Mutating a nanobody against a HicB family antitoxin

The target is a type II toxin-antitoxin system HicB family antitoxin from Leptolyngbyaceae.

Target sequence: MTDTNYLPTSIRLAHRGYEASAVVDPTDGYLQGMVEGLEQDLLSFDGDDIAELAANFKTAVDEYLEDCAERGVEAEKPKISAPA

Starting nanobody, numbered sequentially along the chain like the target: QVQLQESGGGLVQAGGSLRLSCAASGSLDSLDAIGWYRQAPGKQRELVAHSTSDGSLTYADSVKGRFTISRDNAKNTVYLQMNSLKPEDTAVYYCNALLRFTRYHLRMYWGQGTQVTVSS

Folding the sequences together gives this model.
């Protein structure tokens, strides 16, 4: 591995109509992601590797939708969705 | 389910002071942070100051030493004391609250904003 700075890696995830991007923290390799296209709700998740990140993303969306249903409120739909 | 109403803005000469208030109402049990953002014309909205639920205070570098955030829990009101005001402090000031609903889910609430204008 060279001693040059590495570039952040962008990871794209999709689940149940929600999309997210994630980046790698250059200091420790930790992955952090956020659901895109929401204005009032912030859905964020993290992981030590790609598999954990993806599982936590799925859980974040599933729990969000379940919580909205339990409270009788409509989940916020992404405002801008530009699938790759 | 949370409403925020700002007051205390106005026109003031450079070097002057203003105190902004934000009255919060509704369900505040899961409050994660509350504070102030500002937006000048043509600029992005920026953090000014906020208080997290653990008691930590955060200030933008541009206001440190001049602005003080405080909270009156009995009145559900947060204040921004602004001293030594400069023309570059001119902006609409917004109260902002973050409430946590799940380990992955925060929800933002915003007030309508109050105008602060600092003349030179």
């Amino acid at each position: 591995m060279t001693d040059t700075n590495y570039l952040p890696t962008s990871i794209r995830l999709a689940h149940r109509g929600y999309e997210a991007s994630a980046v790698v923290d250059p200091t420790d390799g930790y992955l952090q992601g956020m659901v895109e296209g929401l204005e009032q709700d912030l859905l964020s998740f993290d992981g030590d590797d790609i598999a954990e990140l993806a599982a936590n993303f799925k859980t974040a969306v599933d729990e969000y939708l379940e919580d909205c249903a339990e409270r009788g409120v409509e989940a916020e739909k992404p405002k801008i969705s530009a699938p790759a | 389910q949370v409403q925020l109403q700002e007051s205390g803005g106005g026109l003031v000469q450079a070097g002057g002071s203003l105190r902004l208030s934000c009255a919060a109402s509704g369900s505040l049990d899961s409050l994660d942070a509350i504070g102030w953002y500002r937006q000048a014309p043509g600029k992005q909205r920026e953090l000014v100051a906020h208080s997290t639920s653990d008691g930590s205070l955060t200030y933008a570098d541009s206001v440190k030493g001049r602005f003080t955030i405080s909270r009156d829990n009995a009145k559900n009101t947060v204040y921004l004391q602004m001293n030594s005001l400069k023309p570059e402090d001119t902006a609409v000031y917004y109260c902002n609250a973050l409430l946590r609903f799940t380990r992955y889910h925060l929800r933002m609430y915003w007030g309508q904003g109050t105008q602060v204008t600092v003349s030179s």

Every structure described here, and every gain, loss or unchanged result, was computed rather than measured.

Round 1 tested T102V+R103D in the nanobody's CDR3 loop. Thr102 had only grazed the target's helical Glu63 and Asp67, while Arg103 formed a salt bridge with Glu63. The pair was predicted to be strongly affinity-reducing, and the starting design remained the current lead. No reliable pose emerged. An aspartate facing an acidic helix could be repelled, although the valine may share the blame.

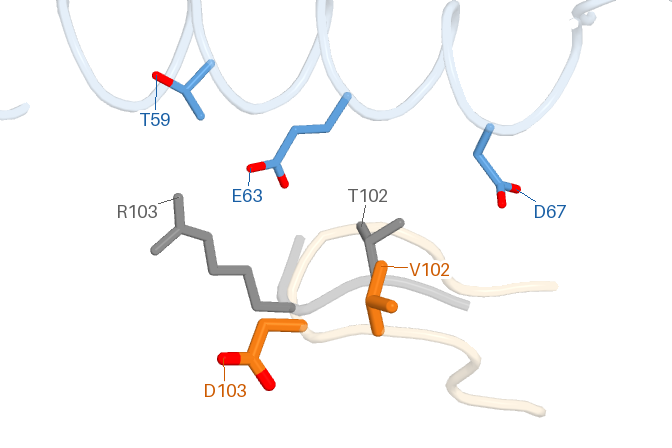
T102V+R103D overlaid on the earlier pose near target Thr59, Glu63 and Asp67, with old side chains gray, new ones orange and target residues blue. The close-ups each come from a single predicted structure, whose polar contacts are dashed; the discussion ignores those that don't recur across predictions.

Round 2 tried H105M+R107K, also in CDR3. His105 had hydrogen-bonded to target Asp41 and packed against Asp41, Leu43 and Tyr64. Arg107 had a salt bridge to Asp41 and both packed against and hydrogen-bonded to target Gln40. All told, the variant was expected to bind far more weakly. It could not be placed with confidence. Lysine keeps arginine's charge, so charge at 107 was apparently not enough to preserve this interface.

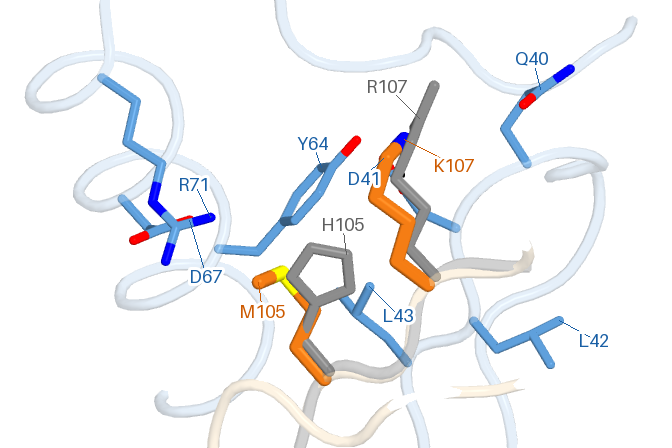
H105M+R107K near target Gln40, Asp41, Leu43 and Tyr64.

Round 3 introduced Y104L+L106Y. These CDR3 residues paired their backbones with a target strand, Tyr104 with Ser44 and Leu106 with Leu42. Tyr104 also hydrogen-bonded to target Asn56 and lay against Phe45, Asn56, Thr59 and Ala60, while Leu106 leaned on Leu42. The computed verdict was highly unfavorable. With no dependable model of the complex, it is only a guess that the altered side chains upset the strand pairing.

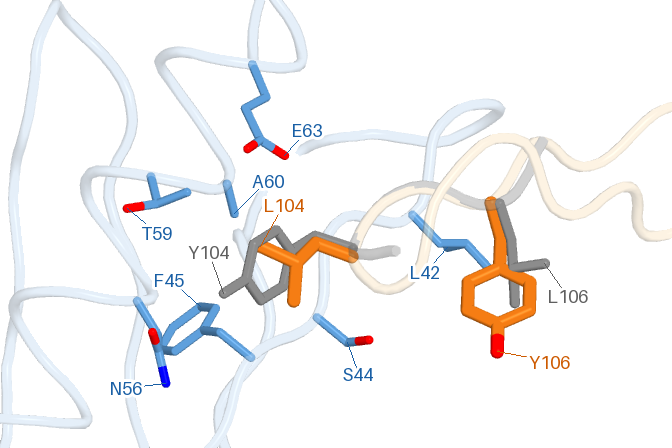
Y104L+L106Y near target Leu42, Ser44, Phe45, Asn56 and Ala60.

Round 4 combined H105V+M108H. His105 lay among target Asp41, Leu43 and Tyr64, and CDR3's Met108 paired its backbone with target Gln40 and rested on Leu42. The prediction was a setback. Val105 kept the packing but lost the hydrogen bond to Asp41, and His108 reproduced methionine's contacts. The binder's Arg107 lost its hydrogen bond to Gln40, while its Phe101 gained contact with target Tyr64 and Asp67. The lost polar contacts may have mattered, but neither mutation was isolated.

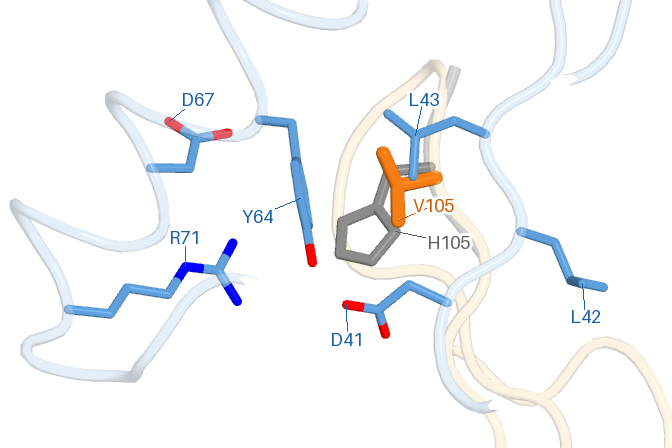
H105V near target Asp41, Leu43 and Tyr64.

Round 5 tested T102G+R107Y, replacing the threonine that skimmed the target helix and the arginine that held target Gln40 and Asp41. The variant was predicted to bind much worse. Its pose was too uncertain to interpret. Glycine might have loosened the loop, or the tyrosine ring might have fitted poorly.

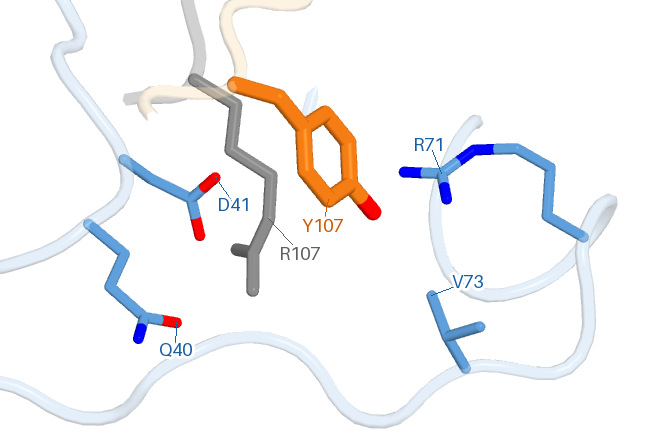
R107Y overlaid on the earlier pose near target Gln40, Asp41, Arg71 and Val73.

Round 6 brought in L98E+H105D. Leu98, in CDR3, had barely reached target Leu42, whereas His105 was hydrogen-bonded to target Asp41. The modelled effect was a large loss of affinity. No trustworthy pose was found. Both mutations add negative charge facing an acidic target, and Asp105 would sit beside Asp41, so repulsion is a plausible cause.

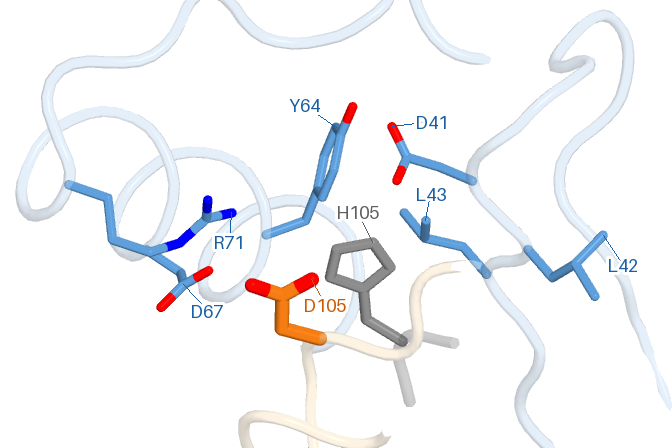
H105D overlaid on the earlier pose near target Asp41, Leu43 and Tyr64.

Round 7 tried Y104R+M108S. Tyr104 had spread across target Phe45, Asn56, Thr59 and Ala60, and Met108 had covered Leu42. Overall, the variant was expected to bind about as strongly as the current lead, which stayed in place. Arg104 kept the Ser44 backbone pairing, a hydrogen bond to Asn56 and contact with Ala60, and added a salt bridge to target Glu63. Ser108 left Leu42 but made more contact with target Gln40. New polar interactions may have offset the lost packing.

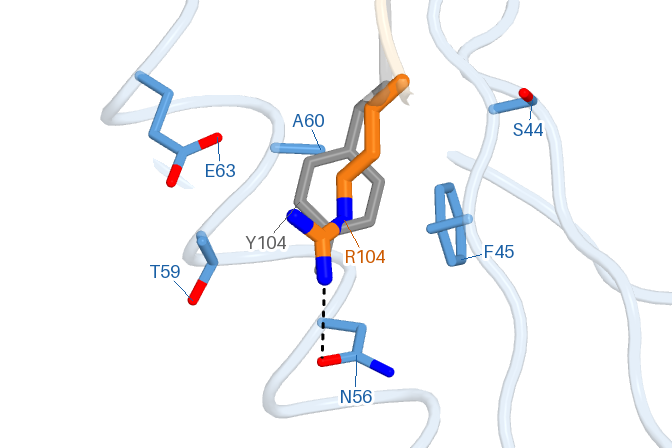
Y104R near target Ser44, Asn56, Ala60 and Glu63.

Round 8 made Y104N+M108A at the same two positions, whose backbones paired with target Ser44 and Gln40. The computed verdict was neutral, and the current lead was kept. Both pairings survived. Asn104 added a hydrogen bond to the Ser44 backbone and touched target Ala60, Ala108 made a further hydrogen bond to Gln40, and the binder's Thr102 settled against target Asp67. Backbone pairing seemed to matter more here than the two large side chains.

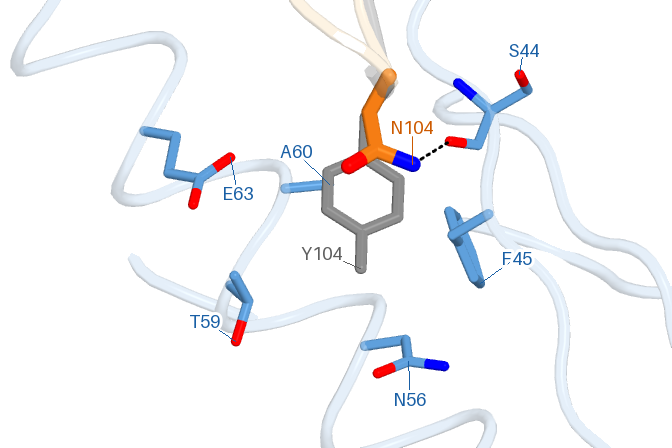
Y104N near target Ser44, Asn56 and Ala60.

Round 9 tested T102I+R103K, changing the threonine near target Asp67 and the arginine bridged to target Glu63. The prediction was a major setback. The complex could not be modelled reliably, even though the positive charge was retained. Arginine's shape may have been important, or position 102 may depend on threonine, since all variants replacing it fared badly, though always alongside another mutation.

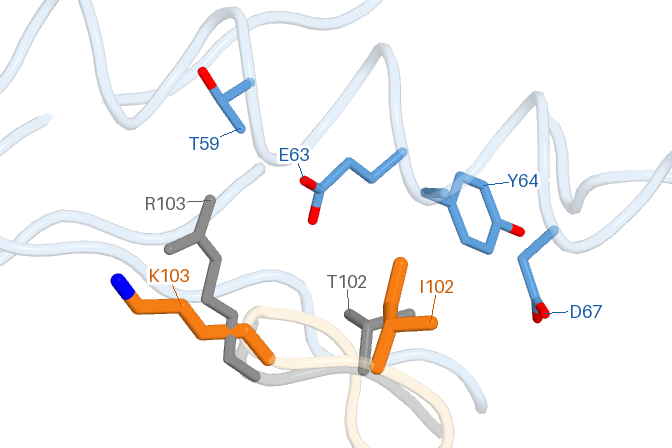
T102I+R103K near target Thr59, Glu63, Tyr64 and Asp67.

Round 10 made H105L alone, replacing the histidine that packed against target Asp41, Leu43 and Tyr64 and hydrogen-bonded to Asp41. The variant was predicted to bind about as well, and was not carried forward. Leu105 kept all three packing partners without the hydrogen bond. Elsewhere, the binder's Phe101 and Leu106 lost their packing, and its Arg107 lost the hydrogen bond to target Gln40 and approached the like-charged target Arg71. Filling this site appeared more important than bonding to Asp41, which also means that the lost hydrogen bonds alone are unlikely to explain round 4.

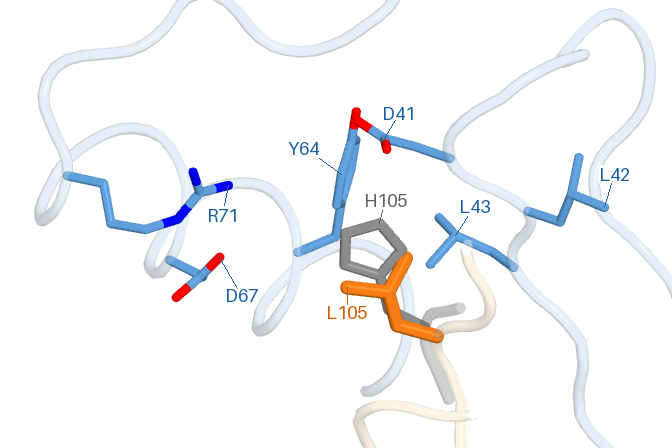
H105L near target Asp41, Leu43 and Tyr64.

Round 11 combined F101R+M108Q. Phe101, in CDR3, had rested on the target's helical Arg71, and Met108 had contacted target Gln40 and Leu42. The pair was predicted to be affinity-enhancing, and the variant became the current lead. Gln108 kept the backbone pairing, packed against Gln40 and Leu42, and added a hydrogen bond to the backbone of target Glu39. Arg101 sat near Arg71, a potentially repulsive arrangement, and the binder's Leu106 lost its packing on Leu42. Glutamine's length and polar tip offer the more obvious explanation, but this round could not divide the credit.

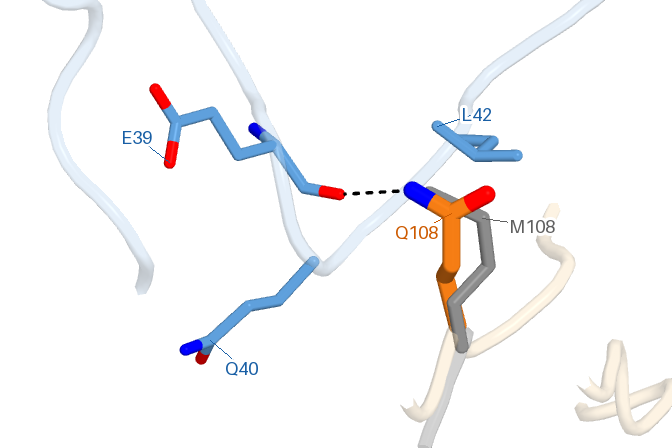
M108Q near target Glu39, Gln40 and Leu42.

Round 12 tried Y104T, removing the ring that lay against target Phe45, Asn56, Thr59 and Ala60 and the hydrogen bond to Asn56. All told, the variant was expected to bind more strongly, and it took over as the current lead. Thr104 kept the backbone pairing with target Ser44 and packed against Ser44 and Ala60, while the binder's Arg101 came to rest on target Arg71. Threonine is compact and beta-branched, so it may have supported the strand shape needed for pairing.

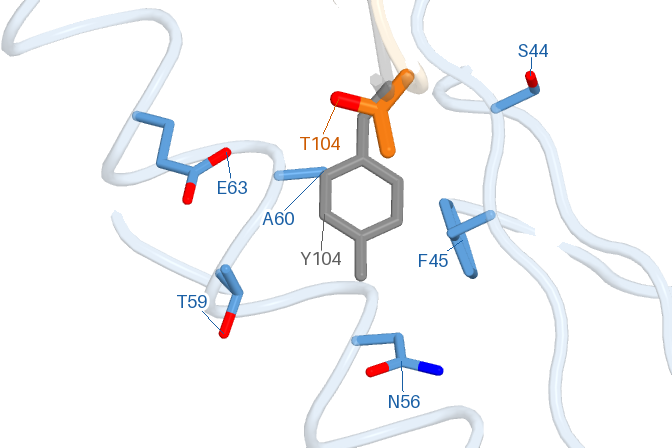
Y104T near target Ser44, Asn56, Thr59 and Ala60.

Round 13 moved to CDR2 with T52Y, at a residue that had no steady contact with the target. The computed verdict was unfavorable. Tyr52 made no lasting contact either, so the contacts do not explain the decline.

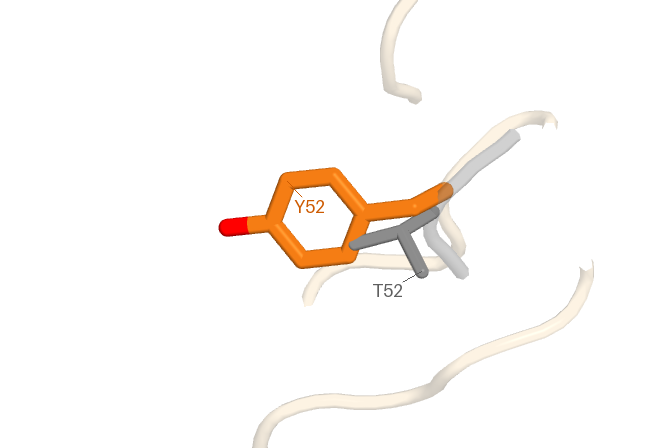
T52Y, with no target residue close enough to be drawn.

Round 14 tested T104L+R107Y. Thr104 had touched target Ser44 and Ala60, and Arg107 had packed against target Gln40 and Asp41, forming a salt bridge with the latter. The predicted result was a setback. Leu104 kept the backbone pairing but traded packing on Ser44 for target Thr59. Tyr107 kept both packing partners without the salt bridge. Leucine may support the strand less well than threonine, or the ring may suit 107 poorly, and the two effects could not be separated.

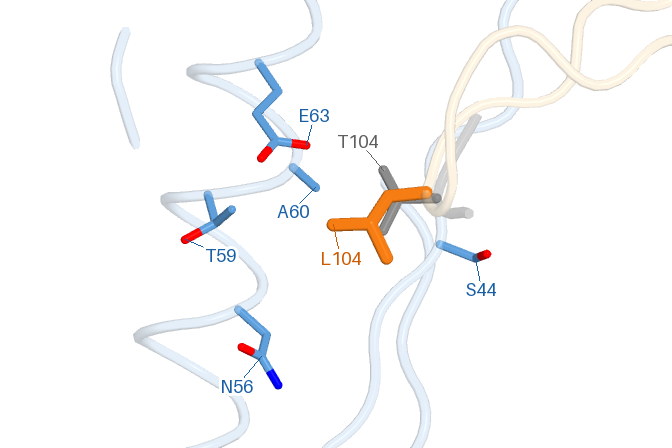
T104L near target Ser44, Thr59 and Ala60.

Round 15 made T104K alone, again replacing the threonine against target Ser44 and Ala60. The variant was predicted to bind far worse. It yielded no convincing pose. Arginine had been tolerated here in round 7, on a different background, so neither length nor positive charge is a sufficient explanation.

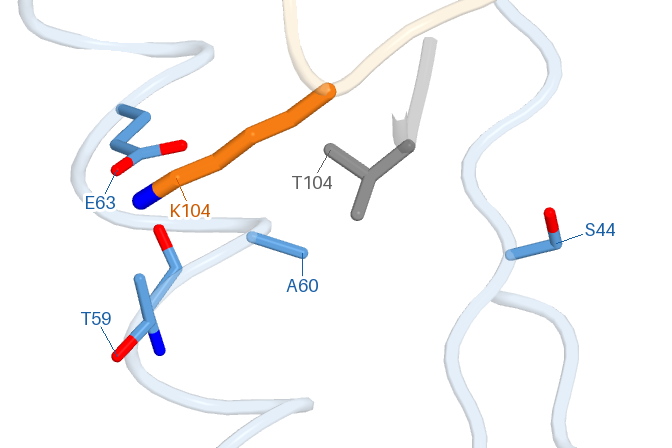
T104K overlaid on the earlier pose near target Ser44, Thr59, Ala60 and Glu63.

Round 16 tried Q108S, shortening the residue that contacted target Glu39, Gln40 and Leu42. The mutation was computed to be strongly affinity-reducing. Ser108 still touched Gln40 and hydrogen-bonded to its backbone, but the backbone-to-backbone pairing, the Glu39 bond and the Leu42 contact were gone. The binder's Leu106 regained its packing on Leu42. This isolated glutamine's value in the current lead. Serine had kept the pairing in round 7, so its cost probably depends on the rest of the loop.

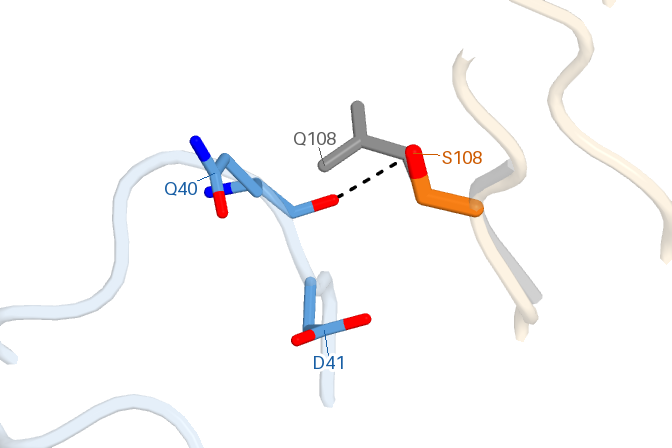
Q108S near target Gln40 and Asp41, with the old binder overlaid on the new pose.

Round 17 combined D32Y+R107V. Asp32, in CDR1, had no steady target contact, while Arg107 lay against target Gln40 and formed a salt bridge with Asp41. On balance, the variant was expected to bind more strongly, and it became the current lead. Tyr32 also stayed clear of the target, and Val107 packed only against Gln40, so the salt bridge was evidently dispensable here. The contacts do not account for the gain. Beta-branched valine might favor the paired strand, or removing Asp32 might ease long-range repulsion from the acidic target.

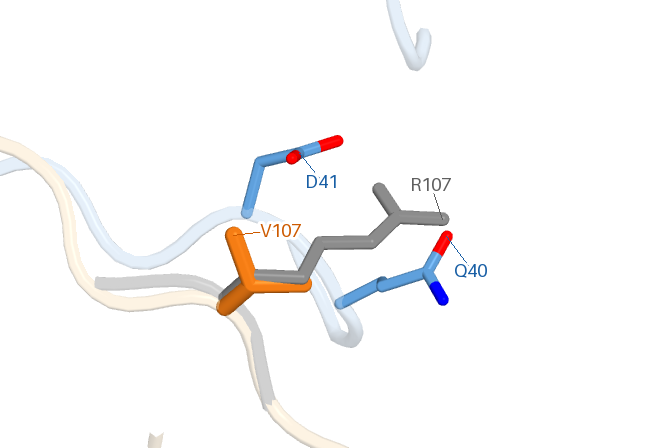
R107V near target Gln40 and Asp41.

The best design overall carried D32Y+F101R+Y104T+R107V+M108Q. It was predicted to bind far better than the starting nanobody, with a confidently modelled interface.

Final sequence: QVQLQESGGGLVQAGGSLRLSCAASGSLDSLYAIGWYRQAPGKQRELVAHSTSDGSLTYADSVKGRFTISRDNAKNTVYLQMNSLKPEDTAVYYCNALLRRTRTHLVQYWGQGTQVTVSS

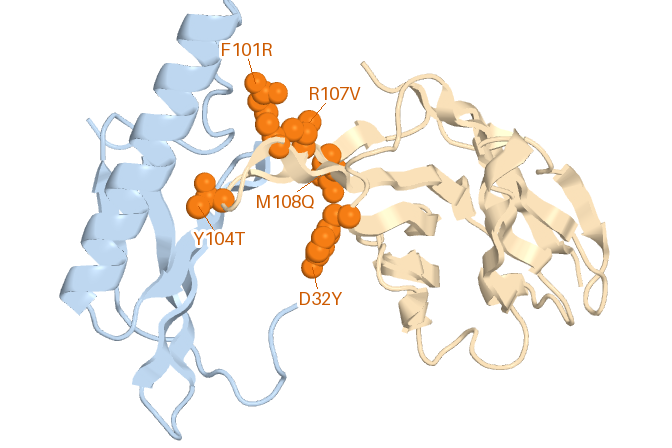
The whole final complex, with the target pale blue, the binder pale orange and side chains that differ from the start as orange spheres.

For this target, the predictions favor a CDR3 that lies along the exposed strand and adjoining loop, with the backbones of binder residues 104, 106 and 108 paired to target Ser44, Leu42 and Gln40. Position 104 did best with a compact threonine against target Ala60. Position 105 appears to need a side chain that fills the space among target Asp41, Leu43 and Tyr64, as histidine and leucine did. Position 106 stayed leucine, and valine against Gln40 sufficed at 107. Position 108 favored glutamine, long enough to touch Leu42 and polar enough to bond to the Glu39 backbone. On the target helix, the binder's Arg101 formed a salt bridge with Asp67 in the final model and packed against Arg71 despite their like charges, although its contribution was never isolated.

The predictions argue against lysine at 104, serine in place of Gln108 and tyrosine at 52. With less certainty, because these mutations came in pairs, they also discourage adding acidic residues to CDR3, putting tyrosine at 106 or 107, and replacing Thr102 or Arg103. Above all, they favor preserving the backbone pairing over simply adding side-chain contacts.